A protein surface that mixes oily and polar groups poses a problem of compromise: a binder gains by shielding hydrocarbon from water, but pays for every charge or amide it buries without a partner. The site considered here, on a DUF4142 domain-containing protein from Pedobacter sp., was of this kind. Its helices and loops displayed phenylalanine, isoleucine, leucine and proline among lysines and asparagines. The structures and outcomes that follow came from a structural model, and are plausible predictions that no experiment has checked.

Target sequence: MILTKIGLLMLILSNTVINVIEVRNLYEVAANSKSANVKLINLLASVKIDNALLTGYKGAAIMMEANHVFNPITKFSRFKKGKQLIEYAIKLDLANVELRYIRLTIQTNVPSILGYSSAIEIDKKIIINHLELLKDKDLRKRMISYLLSANVCNSEELRKINVWKNK

Starting binder sequence: NNGFGMSAEDVRIMKDALADLIRRYPLDENGNFSDEVLDRAYAALEEATGYQFDRDSEDAEEMDEDLRDLRKVFRQ

The predicted pose of the binder on its target:
């Protein structure tokens, strides 16, 4: 067997770091773009189960595949697989506000009869309570934008969110 | 559209039909549904939901795999 410096370099280069900004960008359009959903699934294909945040995105991307397939058997299969990964990821990192954002975006958009809508209020409160001290300005902007567009907040919650909207 | 692409009533009907059929039918020694079980399952789902499955389509093999996978992960 002959190993070359070029062959070893190719192995190193194939082990690239996943860009969270790219994940967030694809995620925001995946529900309405099958091609973005496929790109997101492919980007996350090698993510290991011990990476809580990226496992949460993987579960959500799988969940969104249900929106892009026609047969109901596959819709339910994708829903169940996605739910399992999202819930596992949250258990692995209970303090991660971005995982709560992911679950909120899923639970506000799936039919409640699927039995996956019970955490909307809890996750919303966790997100709102983290806005002040959140260092990640990109994430903060995306979470505020979602809370405003999804129409899930009462007047008091909207007032709290608007404090941070332009900061 | 977004969400699940089915009305809430159609989701309920399909969810109940899938859960009942998947739980009740055995797998063969290779971990597959028999052809007779698949025929019965698809017929029951079509009757319950009005959706007509094309088992001769290019995605038919994927549908069978998804049905088997639902049995593994489906919870009540």
């Amino acid at each position: 067997m002959i190993l070359t410096k070029i062959g070893l370099l190719m192995l190193i280069l194939s082990n690239t770091v996943i860009n969270v900004i790219e994940v967030r960008n694809l995620y925001e359009v995946a529900a309405n773009s099958k091609s973005a959903n496929v790109k997101l699934i492919n980007l996350l294909a090698s993510v290991k189960i011990d990476n809580a945040l990226l496992t949460g995105y993987k579960g959500a991307a799988i969940m969104m595949e249900a929106n892009h397939v026609f047969n109901p058997i596959t819709k339910f299969s994708r829903f169940k697989k996605g739910k399992q990964l999202i819930e596992y990821a949250i258990k692995l990192d209970l303090a991660n506000v971005e995982l709560r954002y992911i679950r909120l975006t899923i639970q506000t958009n799936v039919p409640s009869i699927l039995g996956y809508s019970s955490a909307i209020e809890i996750d919303k409160k966790i997100i709102i309570n983290h806005l002040e001290l959140l260092k990640d300005k990109d994430l903060r902007k995306r979470m505020i934008s979602y809370l405003l567009s999804a129409n899930v907040c009462n007047s008091e919650e909207l007032r709290k969110i608007n404090v941070w909207k332009n900061k | 559209n977004n969400g699940f692409g089915m009305s809430a009533e159609d989701v309920r009907i399909m969810k109940d039909a899938l859960a009942d059929l998947i739980r009740r039918y055995p797998l063969d020694e290779n971990g597959n549904f028999s052809d007779e079980v698949l025929d019965r399952a698809y017929a029951a789902l079509e009757e319950a939901t009005g959706y007509q499955f094309d088992r001769d389509s290019e995605d038919a093999e994927e549908m069978d795999e998804d049905l088997r996978d639902l049995r593994k992960v489906f919870r009540q």

The starting design was a 76-residue minibinder with an N-terminal loop and three helices. Each mutant was made from the best design so far, the incumbent, and compared with it. All substitutions were in the binder.

## Mutant 1: position 6

M6L, in the N-terminal loop, was predicted to be strongly advantageous. Met6 had rested on the target's Pro72 and Lys75, whereas leucine lay against Lys75, Phe76 and Leu114. The binder shifted as well, and its Phe4 left the target's Ala66 and Lys75, giving up a backbone hydrogen bond, to meet Ala31, Met64 and Ile106. The branched leucine probably suited the nonpolar surface around Phe76, although the new pose may have supplied part of the gain. This mutant became the incumbent.

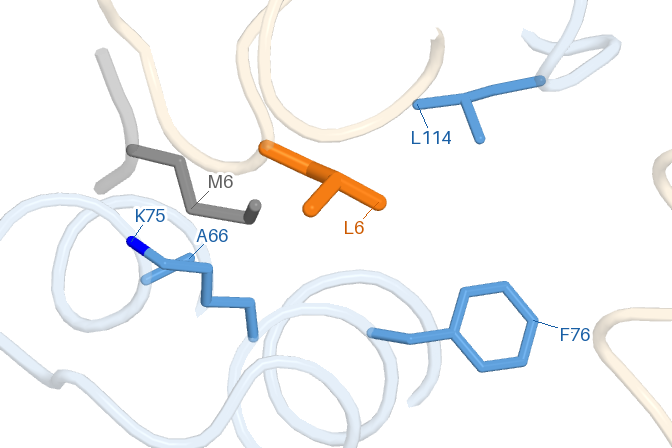
M6L near target Ala66, Lys75, Phe76 and Leu114, with the old binder laid onto the new pose, the old side chain gray, the new one orange and target residues blue. Throughout, dashed lines are the polar contacts of just the one model drawn; the text goes by what most predictions agree on, which may be fewer bonds.

## Mutant 2: positions 4, 6 and 7

F4N/L6E/S7Y was predicted to be severely damaging. Phe4 had touched the target's Ala31, Met64, Thr105, Ile106 and Asn109, but asparagine kept only Asn109, hydrogen-bonding to its backbone. Glu6 made no lasting contact. In a shifted pose, Tyr7 reached the target's Ala66, Lys75, Pro111 and Leu114, where serine had only grazed Pro111. A carboxylate is a poor substitute for leucine on a hydrophobic surface, but the blame could not be divided among the three changes.

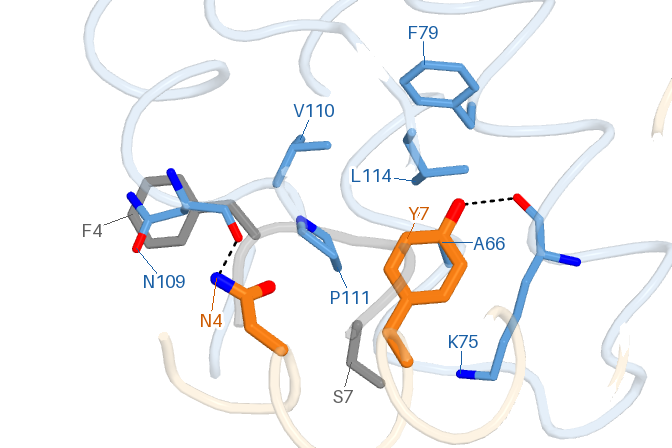
F4N and S7Y, with the old binder laid onto the new pose, among target residues including Lys75, Asn109, Pro111 and Leu114.

## Mutant 3: positions 45, 66 and 67

L45G/D66W/L67K was expected to hurt badly, and the model could not place the binder with confidence. Leu45 in helix 2 and Asp66 and Leu67 in helix 3 had all touched the target's Ile73. Asp66 had also formed a hydrogen bond with target Ser77 and a salt bridge with Lys80. Replacing the leucines with glycine and a charged residue may have dismantled the surroundings of that isoleucine, or loosened the binder's own helices.

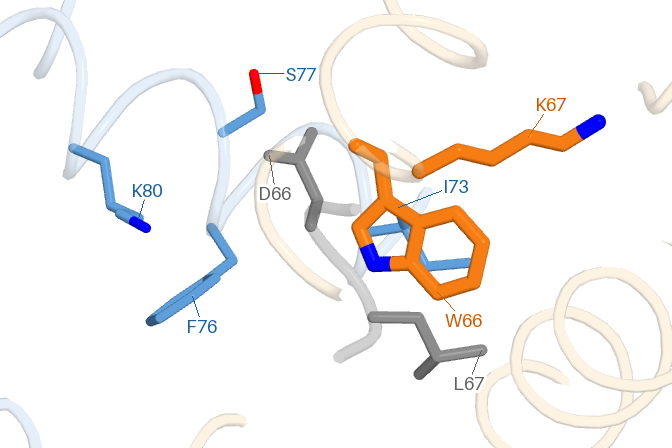
D66W and L67K with target Ile73, Phe76, Ser77 and Lys80.

## Mutant 4: positions 51, 62 and 70

Y51R/E62Y/L70Y was predicted to be highly deleterious and yielded no reliable complex. Tyr51, in a binder loop, had lain along the target's Phe70, Asn71 and Pro72, with a hydrogen bond to Asn71. In helix 3, Glu62 had made polar links to target Ser77 and Lys81, and Leu70 had touched Phe76. Aromatic, ionic and aliphatic contacts were all disturbed at once, so no single cause could be identified.

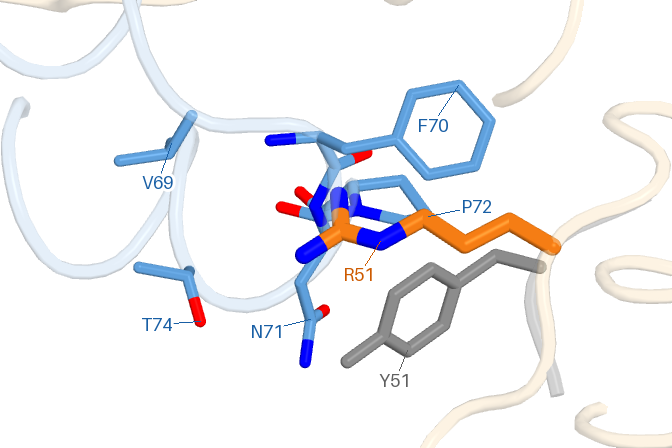
Y51R, laid onto the earlier design's pose, beside the target segment that includes Phe70, Asn71 and Pro72.

## Mutant 5: position 8

A8E, in helix 1, was predicted to be beneficial. Alanine had scarcely reached the target's Pro111, while glutamate settled against it. No salt bridge appeared, which suggested that the additional carbon atoms meeting the proline ring were responsible. The substitution was carried forward.

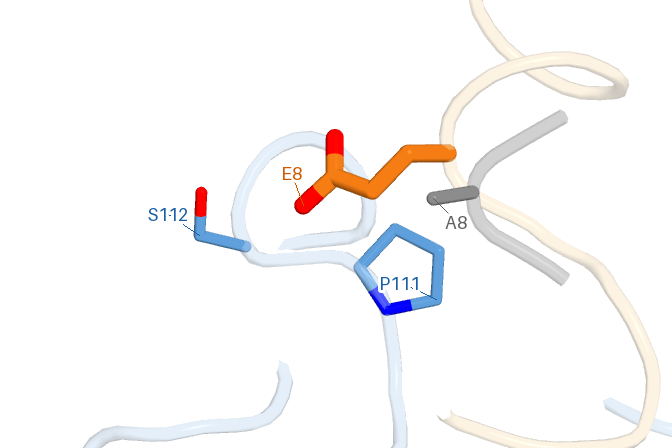
A8E beside target Pro111 and Ser112.

## Mutant 6: position 73

The helix 3 substitution V73Y was expected to hurt. Valine had touched the target's Phe76 and Leu114, and tyrosine kept both while adding Phe79. The contacts alone did not account for the loss, though a rigid ring with a polar tip may have fitted this hydrophobic spot poorly.

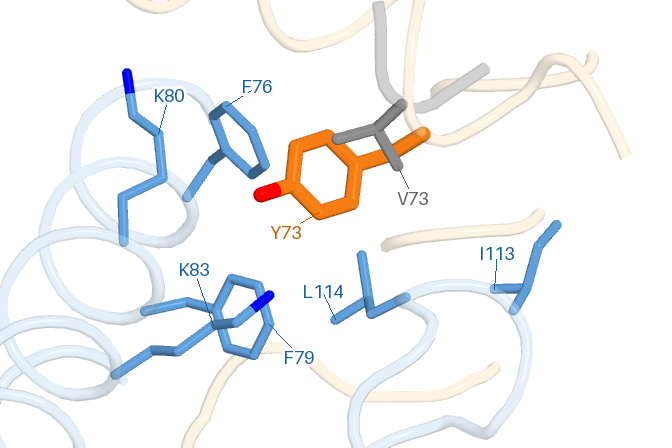
V73Y among target residues including Phe76, Phe79, Ile113 and Leu114.

## Mutant 7: position 4

F4K was predicted to be very damaging. The phenyl ring had nestled among the target's Ala31, Met64, Ile106 and Asn109, but lysine merely brushed Asn67. Farther away, binder Asp66 lost its contact with target Ile73. In this incumbent, the loop apparently had nothing to make up for the lost aromatic packing.

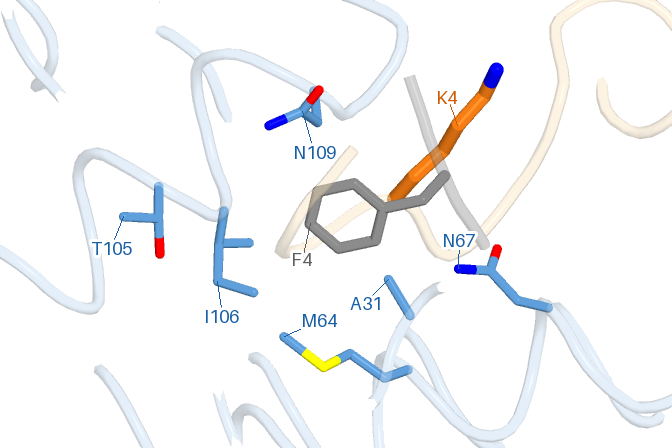
F4K with target Ala31, Met64, Asn67, Thr105, Ile106 and Asn109.

## Mutant 8: positions 2, 66 and 73

N2P/D66F/V73I was predicted to be advantageous. Asn2 had lacked a steady partner, and proline lightly touched the target's Asn32 and Asn109. Phe66 gave up the aspartate's polar links to target Ser77 and Lys80 and lay on Ile73 and Phe76. The binder's new Ile73 kept valine's contacts and added target Ile113.

Elsewhere, binder Leu6 gained target Phe79, Leu45 moved from target Ile73 to Pro72, and Tyr51 formed a hydrogen bond to target Asn71. Fuller hydrophobic coverage was a reasonable explanation, but no substitution was tested alone. All three passed into the new incumbent.

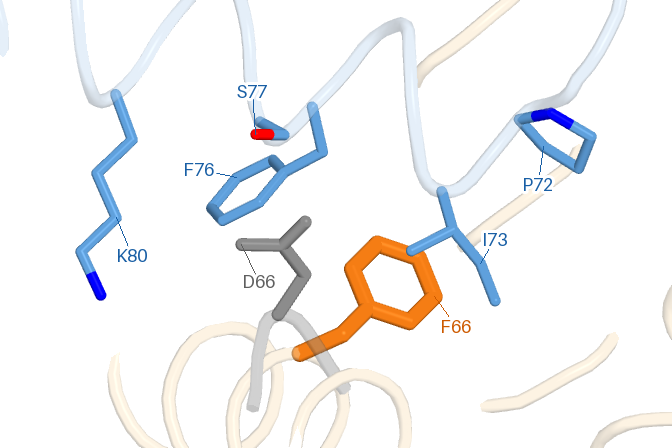
D66F with target Pro72, Ile73, Phe76, Ser77 and Lys80.

## Mutant 9: position 3

G3S was predicted to be neutral, and the incumbent stood. Glycine and serine both hydrogen-bonded to the target's Asn67 through the binder's main chain, an interaction that needs no particular side chain.

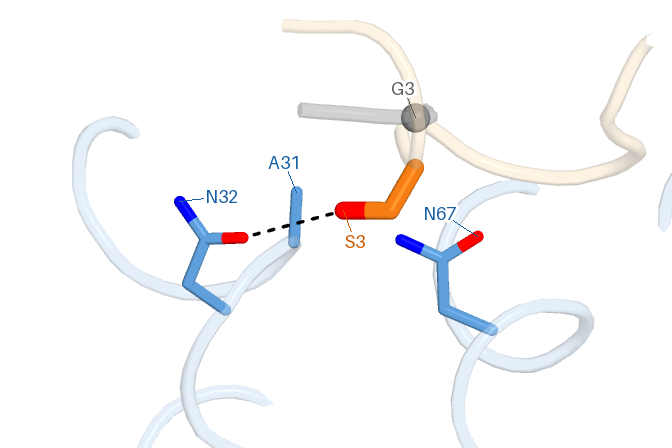
G3S near target Ala31, Asn32 and Asn67.

## Mutant 10: position 8

The exchange E8Q was predicted to be tolerated, without gain, so Glu8 stayed. Glutamine lay on the target's Pro111 just as glutamate had, implying that the negative charge mattered little.

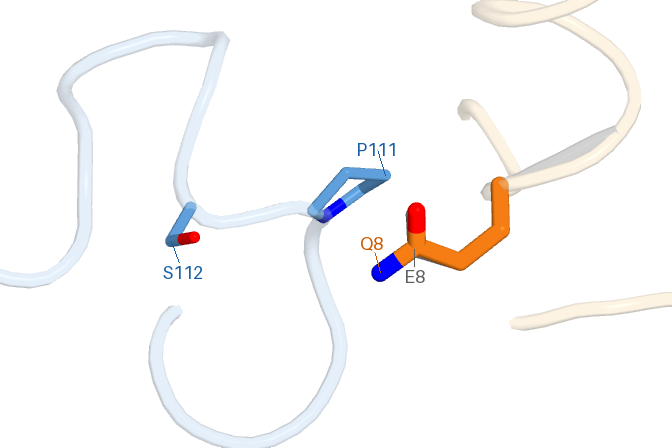
E8Q next to target Pro111 and Ser112.

## Mutant 11: position 8

E8V was expected neither to help nor to hurt, and was not adopted. Valine also maintained the contact with target Pro111. Since charged, amide and aliphatic side chains fared alike, the position seemed to ask only for somewhat more bulk than alanine.

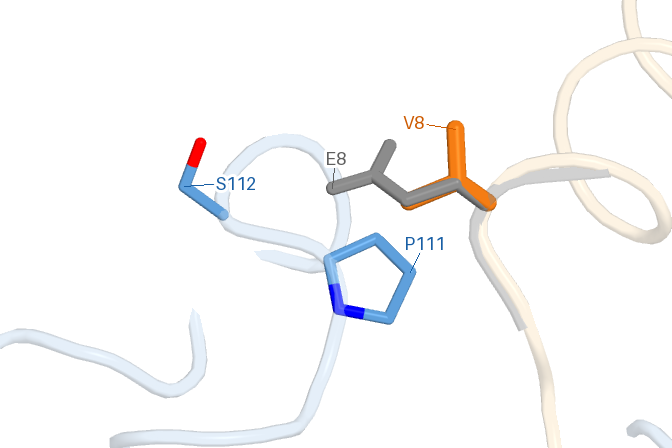
E8V with target Pro111 and Ser112.

## Mutant 12: position 15

K15W, in helix 1, was predicted to be deleterious. Lysine had just reached the target's Ile113, and tryptophan found no steady partner. Despite some new contacts nearby, binder Leu6 lost target Phe79 and Leu114, and Glu8 moved from target Pro111 to Ile113. The indole appeared to unsettle existing packing while adding none of its own.

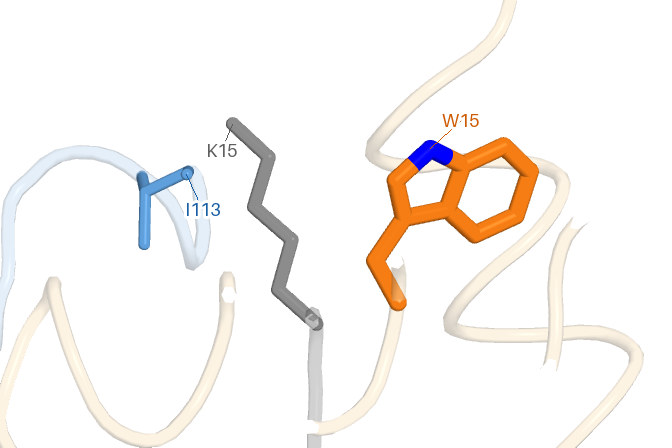
K15W and target Ile113.

## Mutant 13: positions 3, 5 and 66

G3W/G5N/F66M was predicted to be damaging. Trp3 lost glycine's backbone hydrogen bond to the target's Asn67 but spread over Tyr27, Glu28, Thr105, Asn109 and Tyr146. Asn5 took up a backbone bond to Asn67 and rested on target Met63, which glycine had only skimmed. Met66 kept phenylalanine's partners, target Ile73 and Phe76. These contacts offered no clear explanation. Losing two flexible glycines may have strained the loop, or methionine may have covered its site less well.

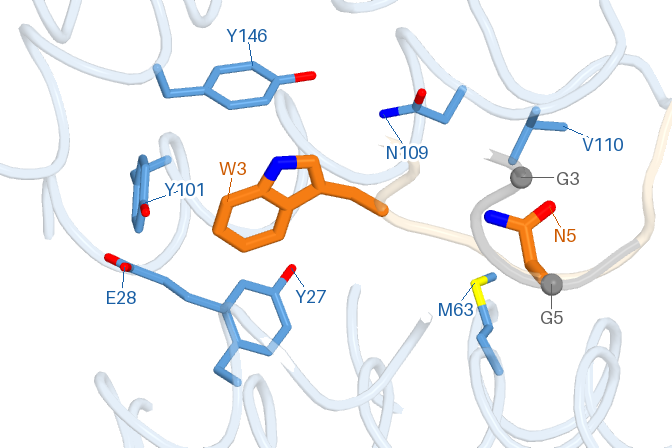
G3W and G5N, with the old binder laid onto the new pose, near target residues including Tyr27, Glu28, Met63, Asn109 and Tyr146.

## Mutant 14: position 45

On its own, L45Q was predicted to be severely deleterious, leaving no dependable binding pose. Leucine had rested on the target's Pro72. Glutamine is similar in size but ends in an amide that needs hydrogen-bond partners, so the position probably required nonpolar character, whether for the interface or for the binder's own core. The earlier mutant containing L45G was consistent with that reading.

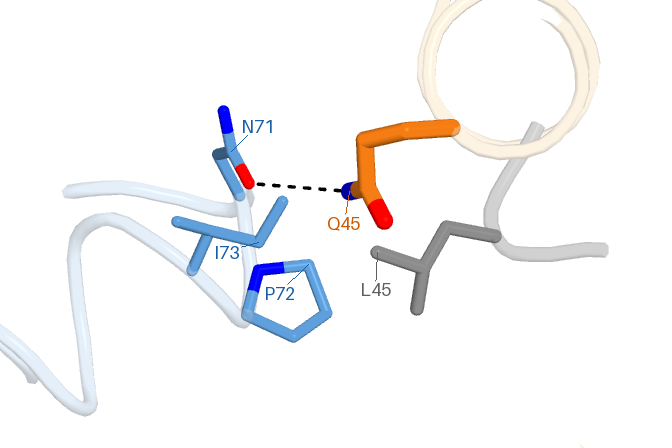
L45Q near target Asn71, Pro72 and Ile73.

## Mutant 15: positions 5, 14 and 69

G5F/M14L/D69E was expected to hurt. Where glycine had made only glancing contacts, Phe5 pressed against the target's Met63, Met64, Ala66, Asn67, Ile106, Asn109 and Val110. Leu14, in helix 1, added target Ile73 and Phe76 to methionine's Pro72. Glu69, in helix 3, still touched target Phe76 and Lys80 but lost aspartate's salt bridge to the lysine. Binder Glu62 and Phe74 also parted from target Ile73 and Ile113, respectively. These losses, or strain from replacing Gly5, may have outweighed the added packing.

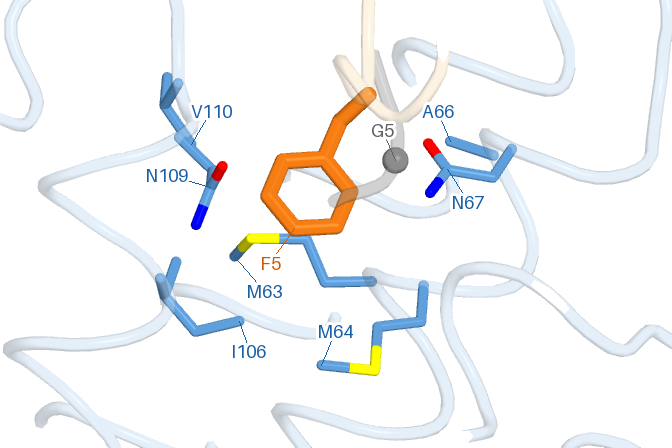
G5F among target residues including Met63, Met64, Asn67, Ile106 and Val110.

## Mutant 16: position 4

F4K, now made in the incumbent carrying N2P/D66F/V73I, was predicted to be beneficial. Lysine gave up the ring's contacts with target Ala31, Met64 and Thr105, keeping only Asn109. This time, however, binder Pro2 settled onto target Glu28 and formed a backbone hydrogen bond to Asn109. The proline plausibly offered an alternative foothold that was missing when F4K was first tried, although the altered helix 3 could also have contributed. The mutant replaced the incumbent.

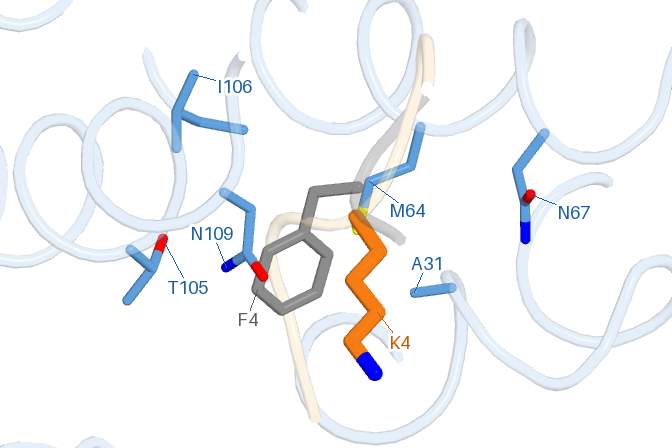
F4K in the later background, with target residues including Ala31, Met64, Thr105 and Asn109.

## Mutant 17: position 32

For N32H, in a binder loop, the predicted effect was neutral. Neither asparagine nor histidine made lasting contact with the target, and the incumbent was retained.

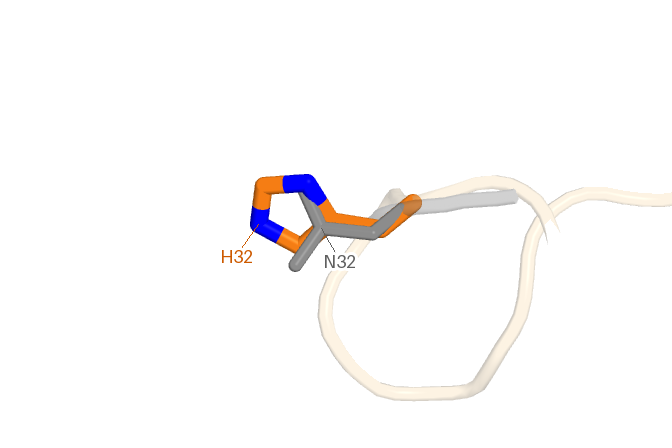
N32H, with no target residue close enough to be drawn.

## The resulting design and its site

The best design overall was mutant 16, which carried N2P/F4K/M6L/A8E/D66F/V73I. Its interface was modelled with confidence, and it was predicted to be far superior to the start.

Final binder sequence: NPGKGLSEEDVRIMKDALADLIRRYPLDENGNFSDEVLDRAYAALEEATGYQFDRDSEDAEEMDEFLRDLRKIFRQ

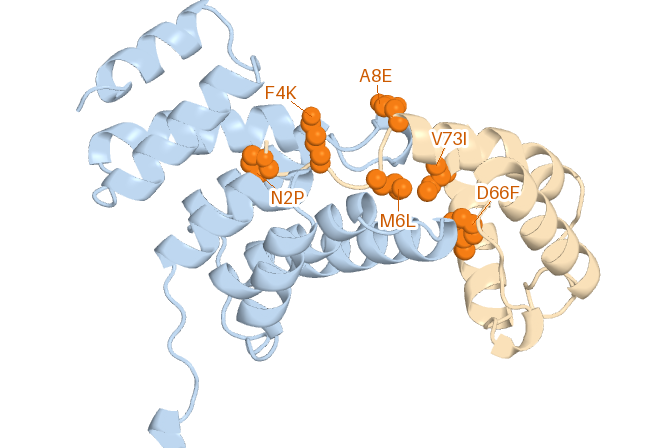
The whole final complex, with the target pale blue, the binder pale orange and the side chains that differ from the start as orange spheres.

The predictions favored nonpolar coverage of the target's Pro72, Ile73, Phe76, Ile113 and Leu114. On the binder, the clearest single-substitution evidence supported leucine at position 6, against target Phe76 and Leu114, and leucine at 45, against target Pro72. Phenylalanine at 66 and isoleucine at 73 were favored as part of a set with proline at 2. Binder Phe53, Leu70 and Phe74 extended the hydrophobic face, while Tyr51 hydrogen-bonded to target Asn71 and acidic residues at 10, 65 and 69 paired with target Lys75 and Lys80. The individual worth of these supporting contacts was not established.

Position 8 favored a side chain able to reach target Pro111, whatever its charge. The N-terminal loop seemed to need a hold near target Asn109, supplied either by Phe4 or by Pro2 accompanied by Lys4. The predictions argued against a polar residue at 45, tyrosine at 73, tryptophan at 15, and removing Phe4 with nothing to take its place. Less certainly, they discouraged charge at 6 and replacement of Gly5. Larger side chains that simply touched more of the target were often not favored.